Student: What is the starting design, and how does it sit on its target?

The target is a DUF4878 domain-containing protein from an unclassified Prevotella, or possibly one domain of it: MFVMAACSGGNTPGGVAEKAVKCMKDKDYKGYVDLVDITETGEHSEAEMRSELTMLLSEKASKDIEKDGEIESYKILSEEISEDGAHAVVKMQIAYSKGNTDTEEIKLVKTDAGDWMLDMGK

The starting binder is a nanobody: QVQLQESGGGLVQAGGSLRLSCAGSGRTDDIFEMAWFRQAPGKEREFVSSILWYFGKTVYRDSVKGRFTIARDNAANAVYLQMNSLKPEDTAVYYCAAKLLKFFREYWGQGTQVTVSS

This is the structural model for those sequences.
Amino acid sequence: MFVMAACSGGNTPGGVAEKAVKCMKDKDYKGYVDLVDITETGEHSEAEMRSELTMLLSEKASKDIEKDGEIESYKILSEEISEDGAHAVVKMQIAYSKGNTDTEEIKLVKTDAGDWMLDMGK
Amino acid sequence: QVQLQESGGGLVQAGGSLRLSCAGSGRTDDIFEMAWFRQAPGKEREFVSSILWYFGKTVYRDSVKGRFTIARDNAANAVYLQMNSLKPEDTAVYYCAAKLLKFFREYWGQGTQVTVSS
Repeated sequence: MFVMAACSGGNTPGGVAEKAVKCMKDKDYKGYVDLVDITETGEHSEAEMRSELTMLLSEKASKDIEKDGEIESYKILSEEISEDGAHAVVKMQIAYSKGNTDTEEIKLVKTDAGDWMLDMGK
Repeated sequence: QVQLQESGGGLVQAGGSLRLSCAGSGRTDDIFEMAWFRQAPGKEREFVSSILWYFGKTVYRDSVKGRFTIARDNAANAVYLQMNSLKPEDTAVYYCAAKLLKFFREYWGQGTQVTVSS
């Protein structure tokens, strides 16, 4: 099921990873946080973690843009799904308007409801 | 890239105090959570305490509540762990960890030894 508010993409590890980067590019930080499997937040409550991520992303966005420029383009380099079918790693190349390019490893987990989401690592 | 450096470990008698520090360098502006973990020989690494960067919310392992305090250094990019009323069971290598906003990448320090003698 897609979040309708801000970001689109398929329900696959690659699709969710692209959606996450698009949310960042579009400055849709609520949409980004909605892609995170917040139910596995470790020691802090789900509500605390959601508020923390949303506010921090919102606050740091302009500093990130000043430093690196806007996200200009991105592409999937690889997608690997674990033997259990429930974890994945997507490598993405992200290019910024000031000329640098990063390679990111994005971890995803398949929830009990069958949705791929960003894996916070617990 | 983030590099974390712990300091402040050492040998102390039971009932004593130590203050651990963890300084971050590199691209630290994306940190949303910093934490302390510890590992004694032959045991699994265990959570000690963490702090969320924006609101400053803290969490503690039950066995250290009231004795340990995690706080940010006002100079930024650093946290400390004030450890009071130390017990021999607190003996471990203490690790600092940071988790980043972008894609939740984790970085770990090398660890600092804390030894509490009876």

Tutor: All the structures and binding effects here come from computed models of the complex, not from measurements. Numbering is sequential along each chain, with no antibody scheme.

The binder's CDR2 lies against the target from E43 to E59: binder S50 hydrogen-bonds to target H44, and binder K57 forms a salt bridge with target E48. In CDR1, F32 rests on target M49, L53 and M120. In CDR3, L101 meets the target helix around L56, F103 touches target E104 and I106, and F104 sits against target V36, L53 and M120. This is the first template, the best design so far, on which changes are made.

Student: What does T28S+K57R+F104W do to the binder?

Tutor: It is predicted to diminish binding, so the template stays. Position 28 has no steady contact either way. R57 still touches target E48 but lacks the salt bridge. W104 trades target V36 for D119, and binder K99 loses its hydrogen bond to the target M120 backbone. No single change can be blamed.

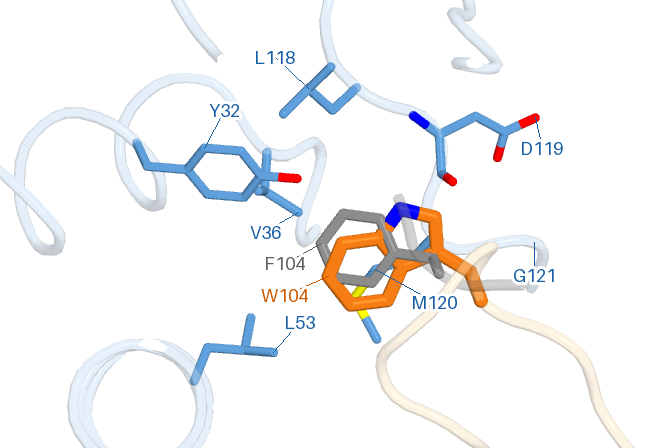
F104W is shown near target V36, L53, D119 and M120, with the old side chain gray, the new one orange and target residues blue. Throughout, dashed lines are the polar contacts of just the one model drawn; the discussion ignores those that don't recur across predictions.

Student: What about L101Q in CDR3?

Tutor: Predicted binding is improved, and this becomes the template. Leucine touches target L53, L56, L57 and K60, whereas glutamine keeps only L56. Binder F32 gains contact with target E52 and L56, which may compensate, though the contacts do not clearly explain the gain.

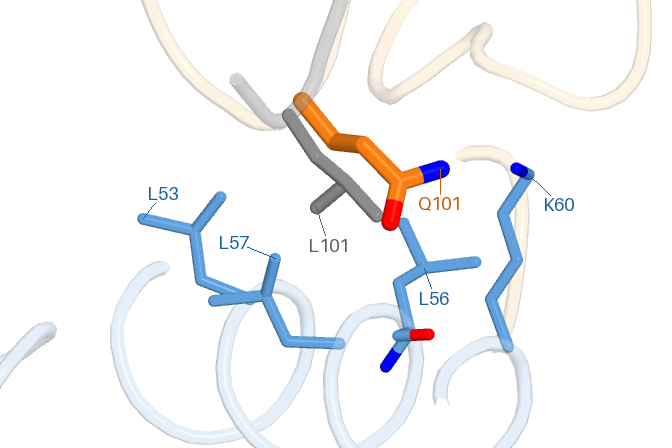
L101Q is shown with target L53, L56, L57 and K60.

Student: And L52N in CDR2?

Tutor: The calculation disfavors it. Leucine lies against target H44, E48, M49 and E52, while asparagine offers just a hydrogen bond to E52. Binder S50 also loses its bond to target H44. In this pose, a polar contact seems a poor trade for that packing.

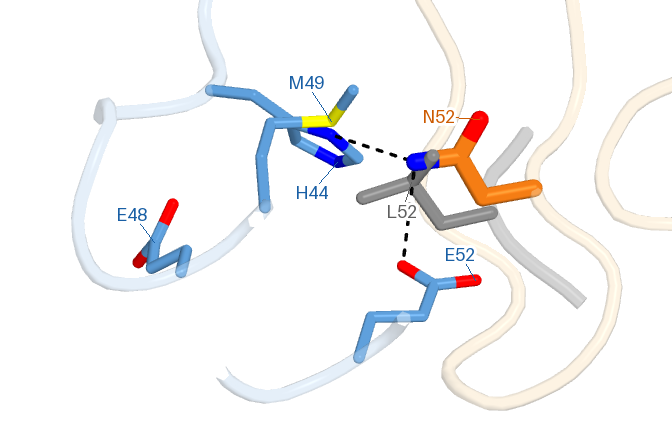
L52N is shown with target H44, E48, M49 and E52.

Student: How does T58H fare?

Tutor: It is predicted to be neutral and is not kept. Either side chain only grazes target H44, so this CDR2 position probably contributes little.

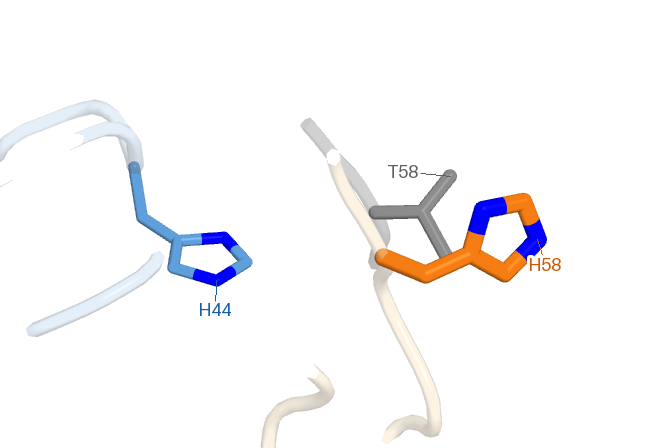
T58H is shown beside target H44.

Student: What happens with S50E+K99D+F104L?

Tutor: Predicted binding is greatly reduced, and the binder cannot be placed reliably. In the template, these positions supply hydrogen bonds to target H44 and M120 and aromatic packing around target V36. Adding acids near an already acidic surface may hurt, but the changes cannot be separated.

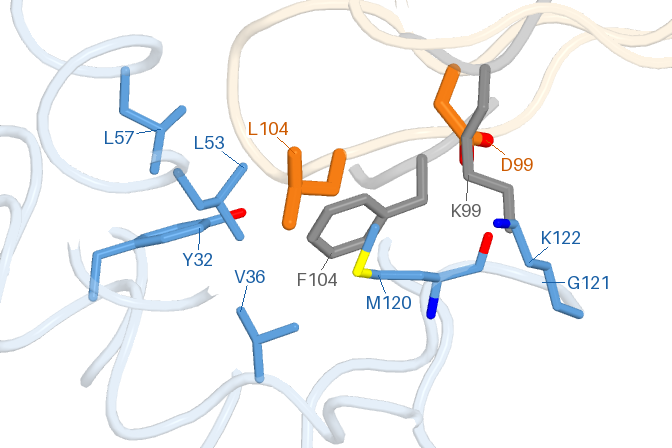
F104L and K99D are shown with target V36, L53, M120 and K122.

Student: And E33S+L52N+K99R?

Tutor: This design is favored by the calculation and becomes the template. The pose shifts, leaving S33 and N52 without steady contacts. Where K99 bonds to the target M120 backbone, R99 forms a salt bridge and a backbone hydrogen bond with target D119 and lies against M120 and G121. Binder F47 and S50 now reach target K122.

Arginine's broad, charged tip plausibly suits this loop, but its contribution is not isolated. Notice that L52N, disfavored alone, is carried forward in this combination.

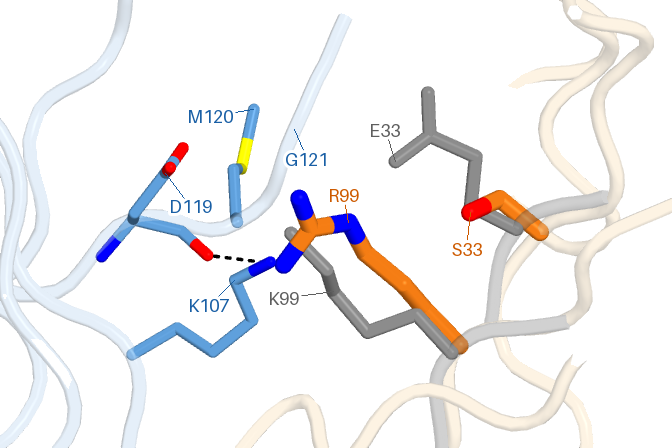
K99R and E33S are shown with target K107, D119, M120 and G121, with the old binder laid onto the new pose.

Student: What does D30S+F55L+R99S do from there?

Tutor: It is predicted to be strongly deleterious, and no trustworthy pose emerges. It removes the side chains that form salt bridges with target K60 and D119, along with the ring resting on target M49 and E52. Any or all of these losses could matter.

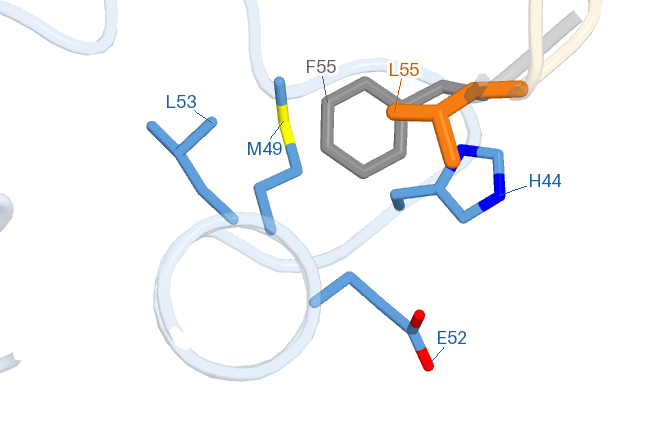
F55L is shown with target H44, M49, E52 and L53, with the variant laid onto the earlier design's pose.

Student: How about F32I in CDR1?

Tutor: Predicted binding is reduced. Phenylalanine presses against target L53, L56 and M120, while isoleucine merely brushes L53 and M120. Both are hydrophobic, so the ring's reach and shape probably make the difference.

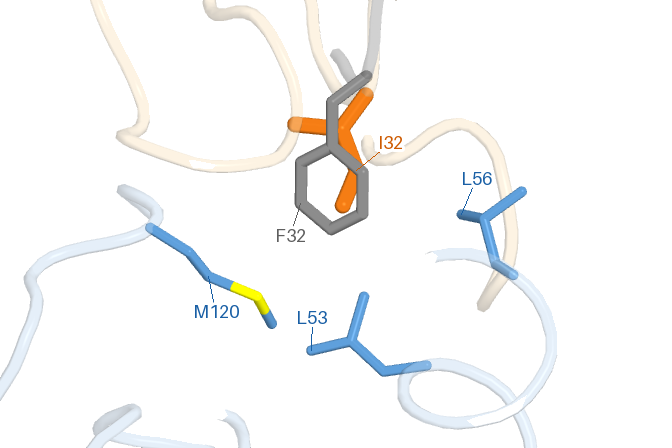
F32I is shown with target L53, L56 and M120.

Student: What about Q101L, which restores the starting residue?

Tutor: It is predicted to boost binding and joins the template. Glutamine touches only target L56, while leucine adds L57 and K60. Binder F103 also gains backbone hydrogen bonds with target Y32 and K107. The preference at position 101 has reversed, probably because the shifted pose gives a nonpolar side chain a better fit against the helix.

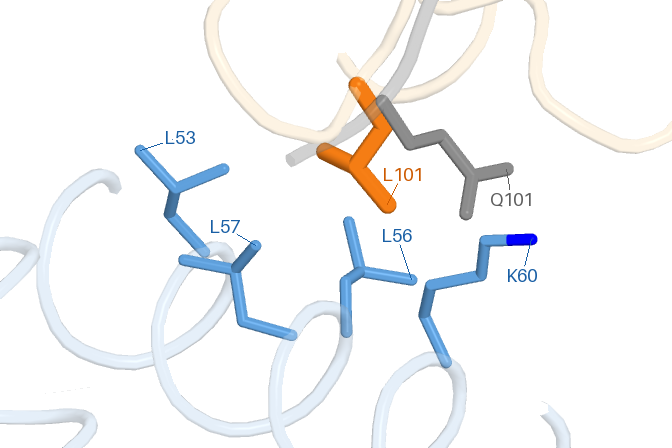
Q101L is shown with target L53, L56, L57 and K60.

Student: And S50Y+Y54W+L101I?

Tutor: The calculation disfavors this design. Y50 leans on target K122 in place of serine's hydrogen bond to its backbone, and W54 touches target L56 as tyrosine does. I101 loses target L57, and the backbone bond between binder F103 and target K107 disappears. The cost cannot be assigned to one change.

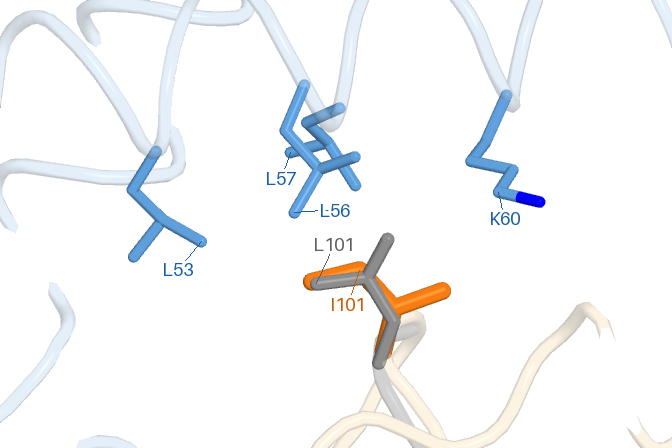
L101I is shown with target L53, L56, L57 and K60.

Student: What does F103Y do in CDR3?

Tutor: Predicted binding is essentially unchanged, so F103 stays. It occupies a largely hydrophobic pocket formed by target A20, V21, M24, Y32, I94, E104 and I106. Tyrosine keeps all but A20 and preserves the backbone bonds, so the hydroxyl seems tolerated without adding anything.

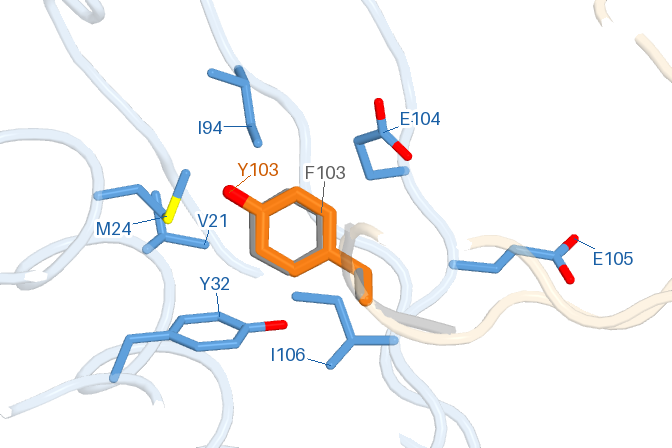
F103Y is shown with target V21, M24, Y32, I94 and I106.

Student: And K57H in CDR2?

Tutor: It is predicted to be neutral and is not adopted. Lysine now rests on target T41, while histidine touches the neighboring E40 and G42. One loop contact appears to serve about as well as another.

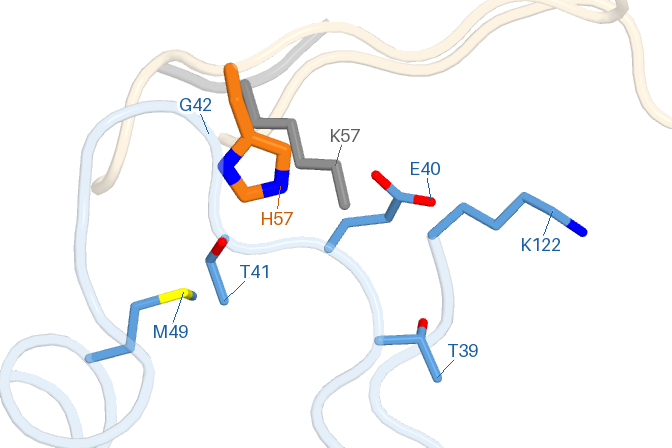
K57H is shown with target T39, E40, T41 and G42.

Student: What does F104L do on its own?

Tutor: It is predicted to diminish binding sharply. The phenyl ring spans target V36, L118, D119 and M120, but leucine reaches only V36 and L118. Binder D30 also loses its salt bridge to target K60. Although other contacts form, the smaller side chain apparently cannot cover this patch adequately.

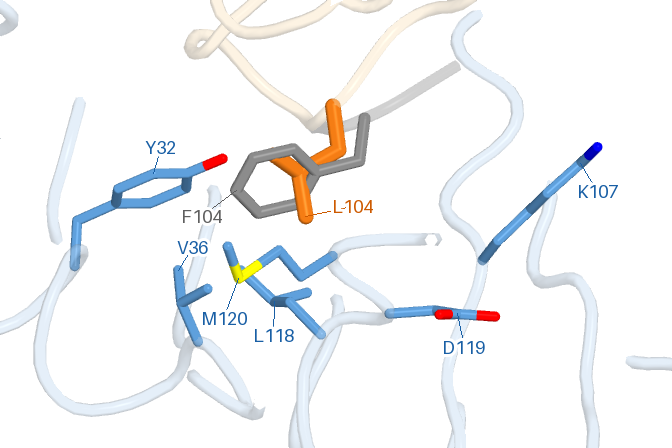
F104L is shown with target V36, L118, D119 and M120.

Student: And F104R?

Tutor: That is strongly disfavored too. Arginine leaves the patch and only skims target E105, while binder R99, F103 and R105 all lose hydrogen bonds to the target backbone. A charge likely suits this nonpolar site poorly, and the ring may help hold the rest of CDR3 in place.

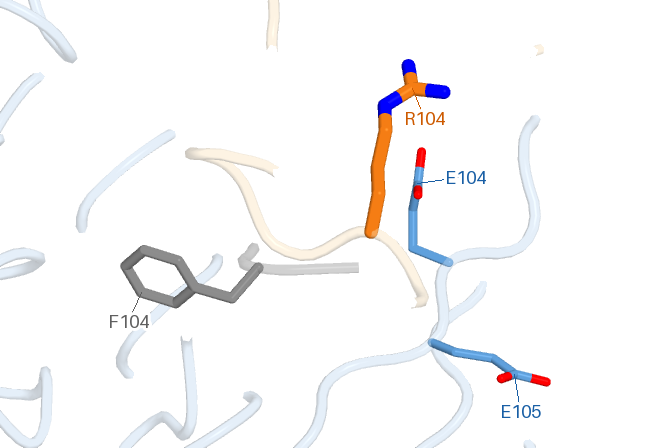
F104R is shown with target E104 and E105, with the old binder laid onto the new pose.

Student: What about the neighboring change R105P?

Tutor: Predicted binding is about the same, and the template keeps arginine. R105 forms a salt bridge with target E105 and a hydrogen bond to the target T103 backbone, whereas proline hardly touches target E104 and E105. The contacts do not explain why that loss costs so little.

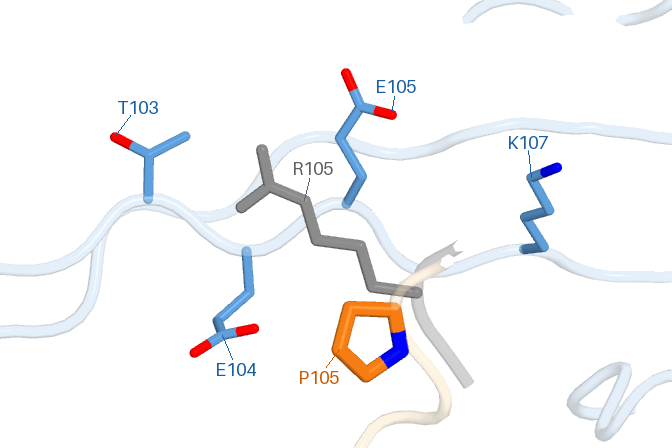
R105P is shown with target T103, E104, E105 and K107.

Student: How does F32I fare now that the template has L101?

Tutor: It is again predicted to be deleterious. Phenylalanine sits against target L53 and M120, while isoleucine makes only glancing contact with L53. The preference for the ring holds with either residue at binder position 101.

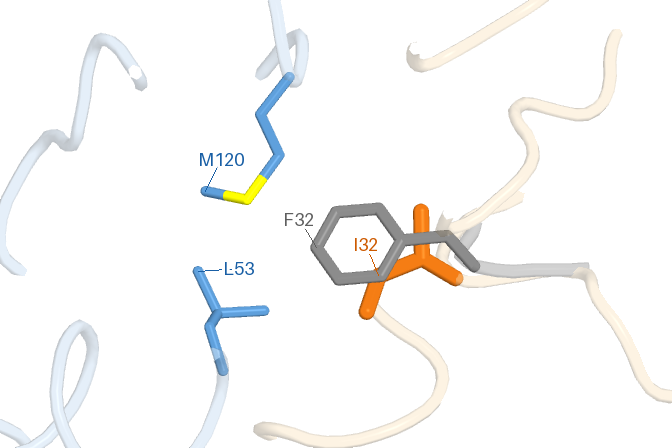
F32I is shown with target L53 and M120.

Student: What does F55R do in CDR2?

Tutor: Predicted binding is greatly reduced. Arginine forms salt bridges with target E48 and E52 and a hydrogen bond to H44. However, the ring's packing against target M49 and E52 is gone, and binder Y54 loses target L56. Charged groups must shed water to pair, so the new bridges may not repay the lost packing.

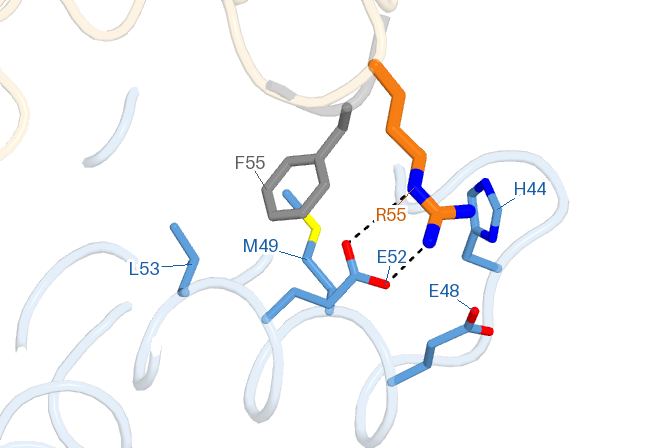
F55R is shown with target H44, E48, M49 and E52.

Student: And F103W?

Tutor: It is predicted to be neutral, so the template stands. Tryptophan touches the same pocket residues and keeps the backbone bond with target K107, though not the one with Y32. The pocket seems to accept a larger ring without rewarding it.

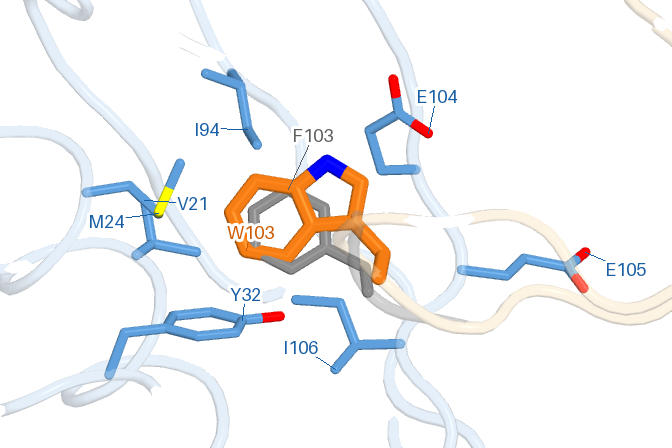
F103W is shown with target V21, M24, Y32, I94 and I106.

Student: What about R105S?

Tutor: The calculation disfavors it. Serine replaces arginine's contacts at target T103 and E105 with a hydrogen bond to target E104. Since proline is tolerated, the missing salt bridge is not explanation enough. Serine, unlike proline, also loses the backbone bond between binder F103 and target K107, so loop shape may matter more.

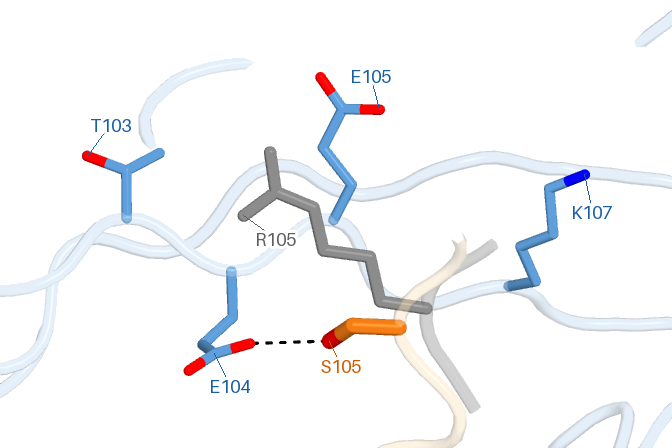
R105S is shown with target T103, E104, E105 and K107.

Student: Which design is best overall?

Tutor: It is the template carrying E33S+L52N+K99R, with position 101 back to leucine: QVQLQESGGGLVQAGGSLRLSCAGSGRTDDIFSMAWFRQAPGKEREFVSSINWYFGKTVYRDSVKGRFTIARDNAANAVYLQMNSLKPEDTAVYYCAARLLKFFREYWGQGTQVTVSS

Its predicted binding is far better than that of the starting design, and its interface is modelled with confidence.

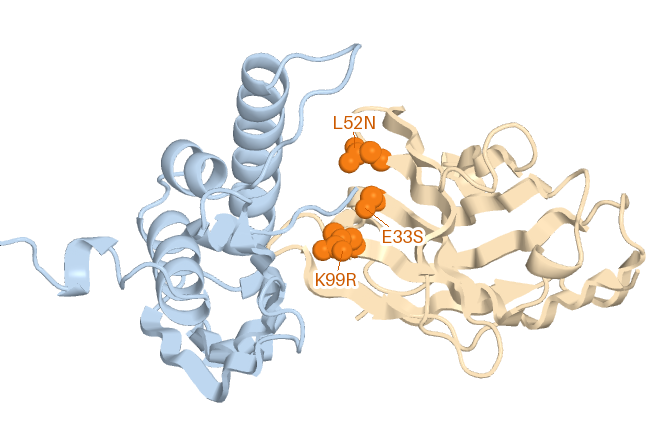
The whole final complex is shown with the target pale blue, the binder pale orange and the side chains that differ from the start as orange spheres.

Student: So what does this target want from a binder?

Tutor: The predictions favor an aromatic CDR3 core. F104 covers target V36 and L118 to M120, while position 103 fills the pocket around target M24, Y32 and I106 about equally well with phenylalanine, tyrosine or tryptophan. Along the target helix from M49 to K60, they favor rings at binder positions 32 and 55 and, in the final pose, leucine at 101.

Around that core, the favored design pairs binder R99 with the target loop at D119, and the binder F103 backbone with that of target K107. Binder position 105 accepts arginine or proline, and 57 and 58 each tolerate histidine in the pose where it is tried.

The predictions argue against leucine or arginine at 104, isoleucine at 32, serine at 105, and trading the ring at 55 for salt bridges. Preferences at 52 and 101 appear to depend on context, so they deserve another look whenever the pose shifts.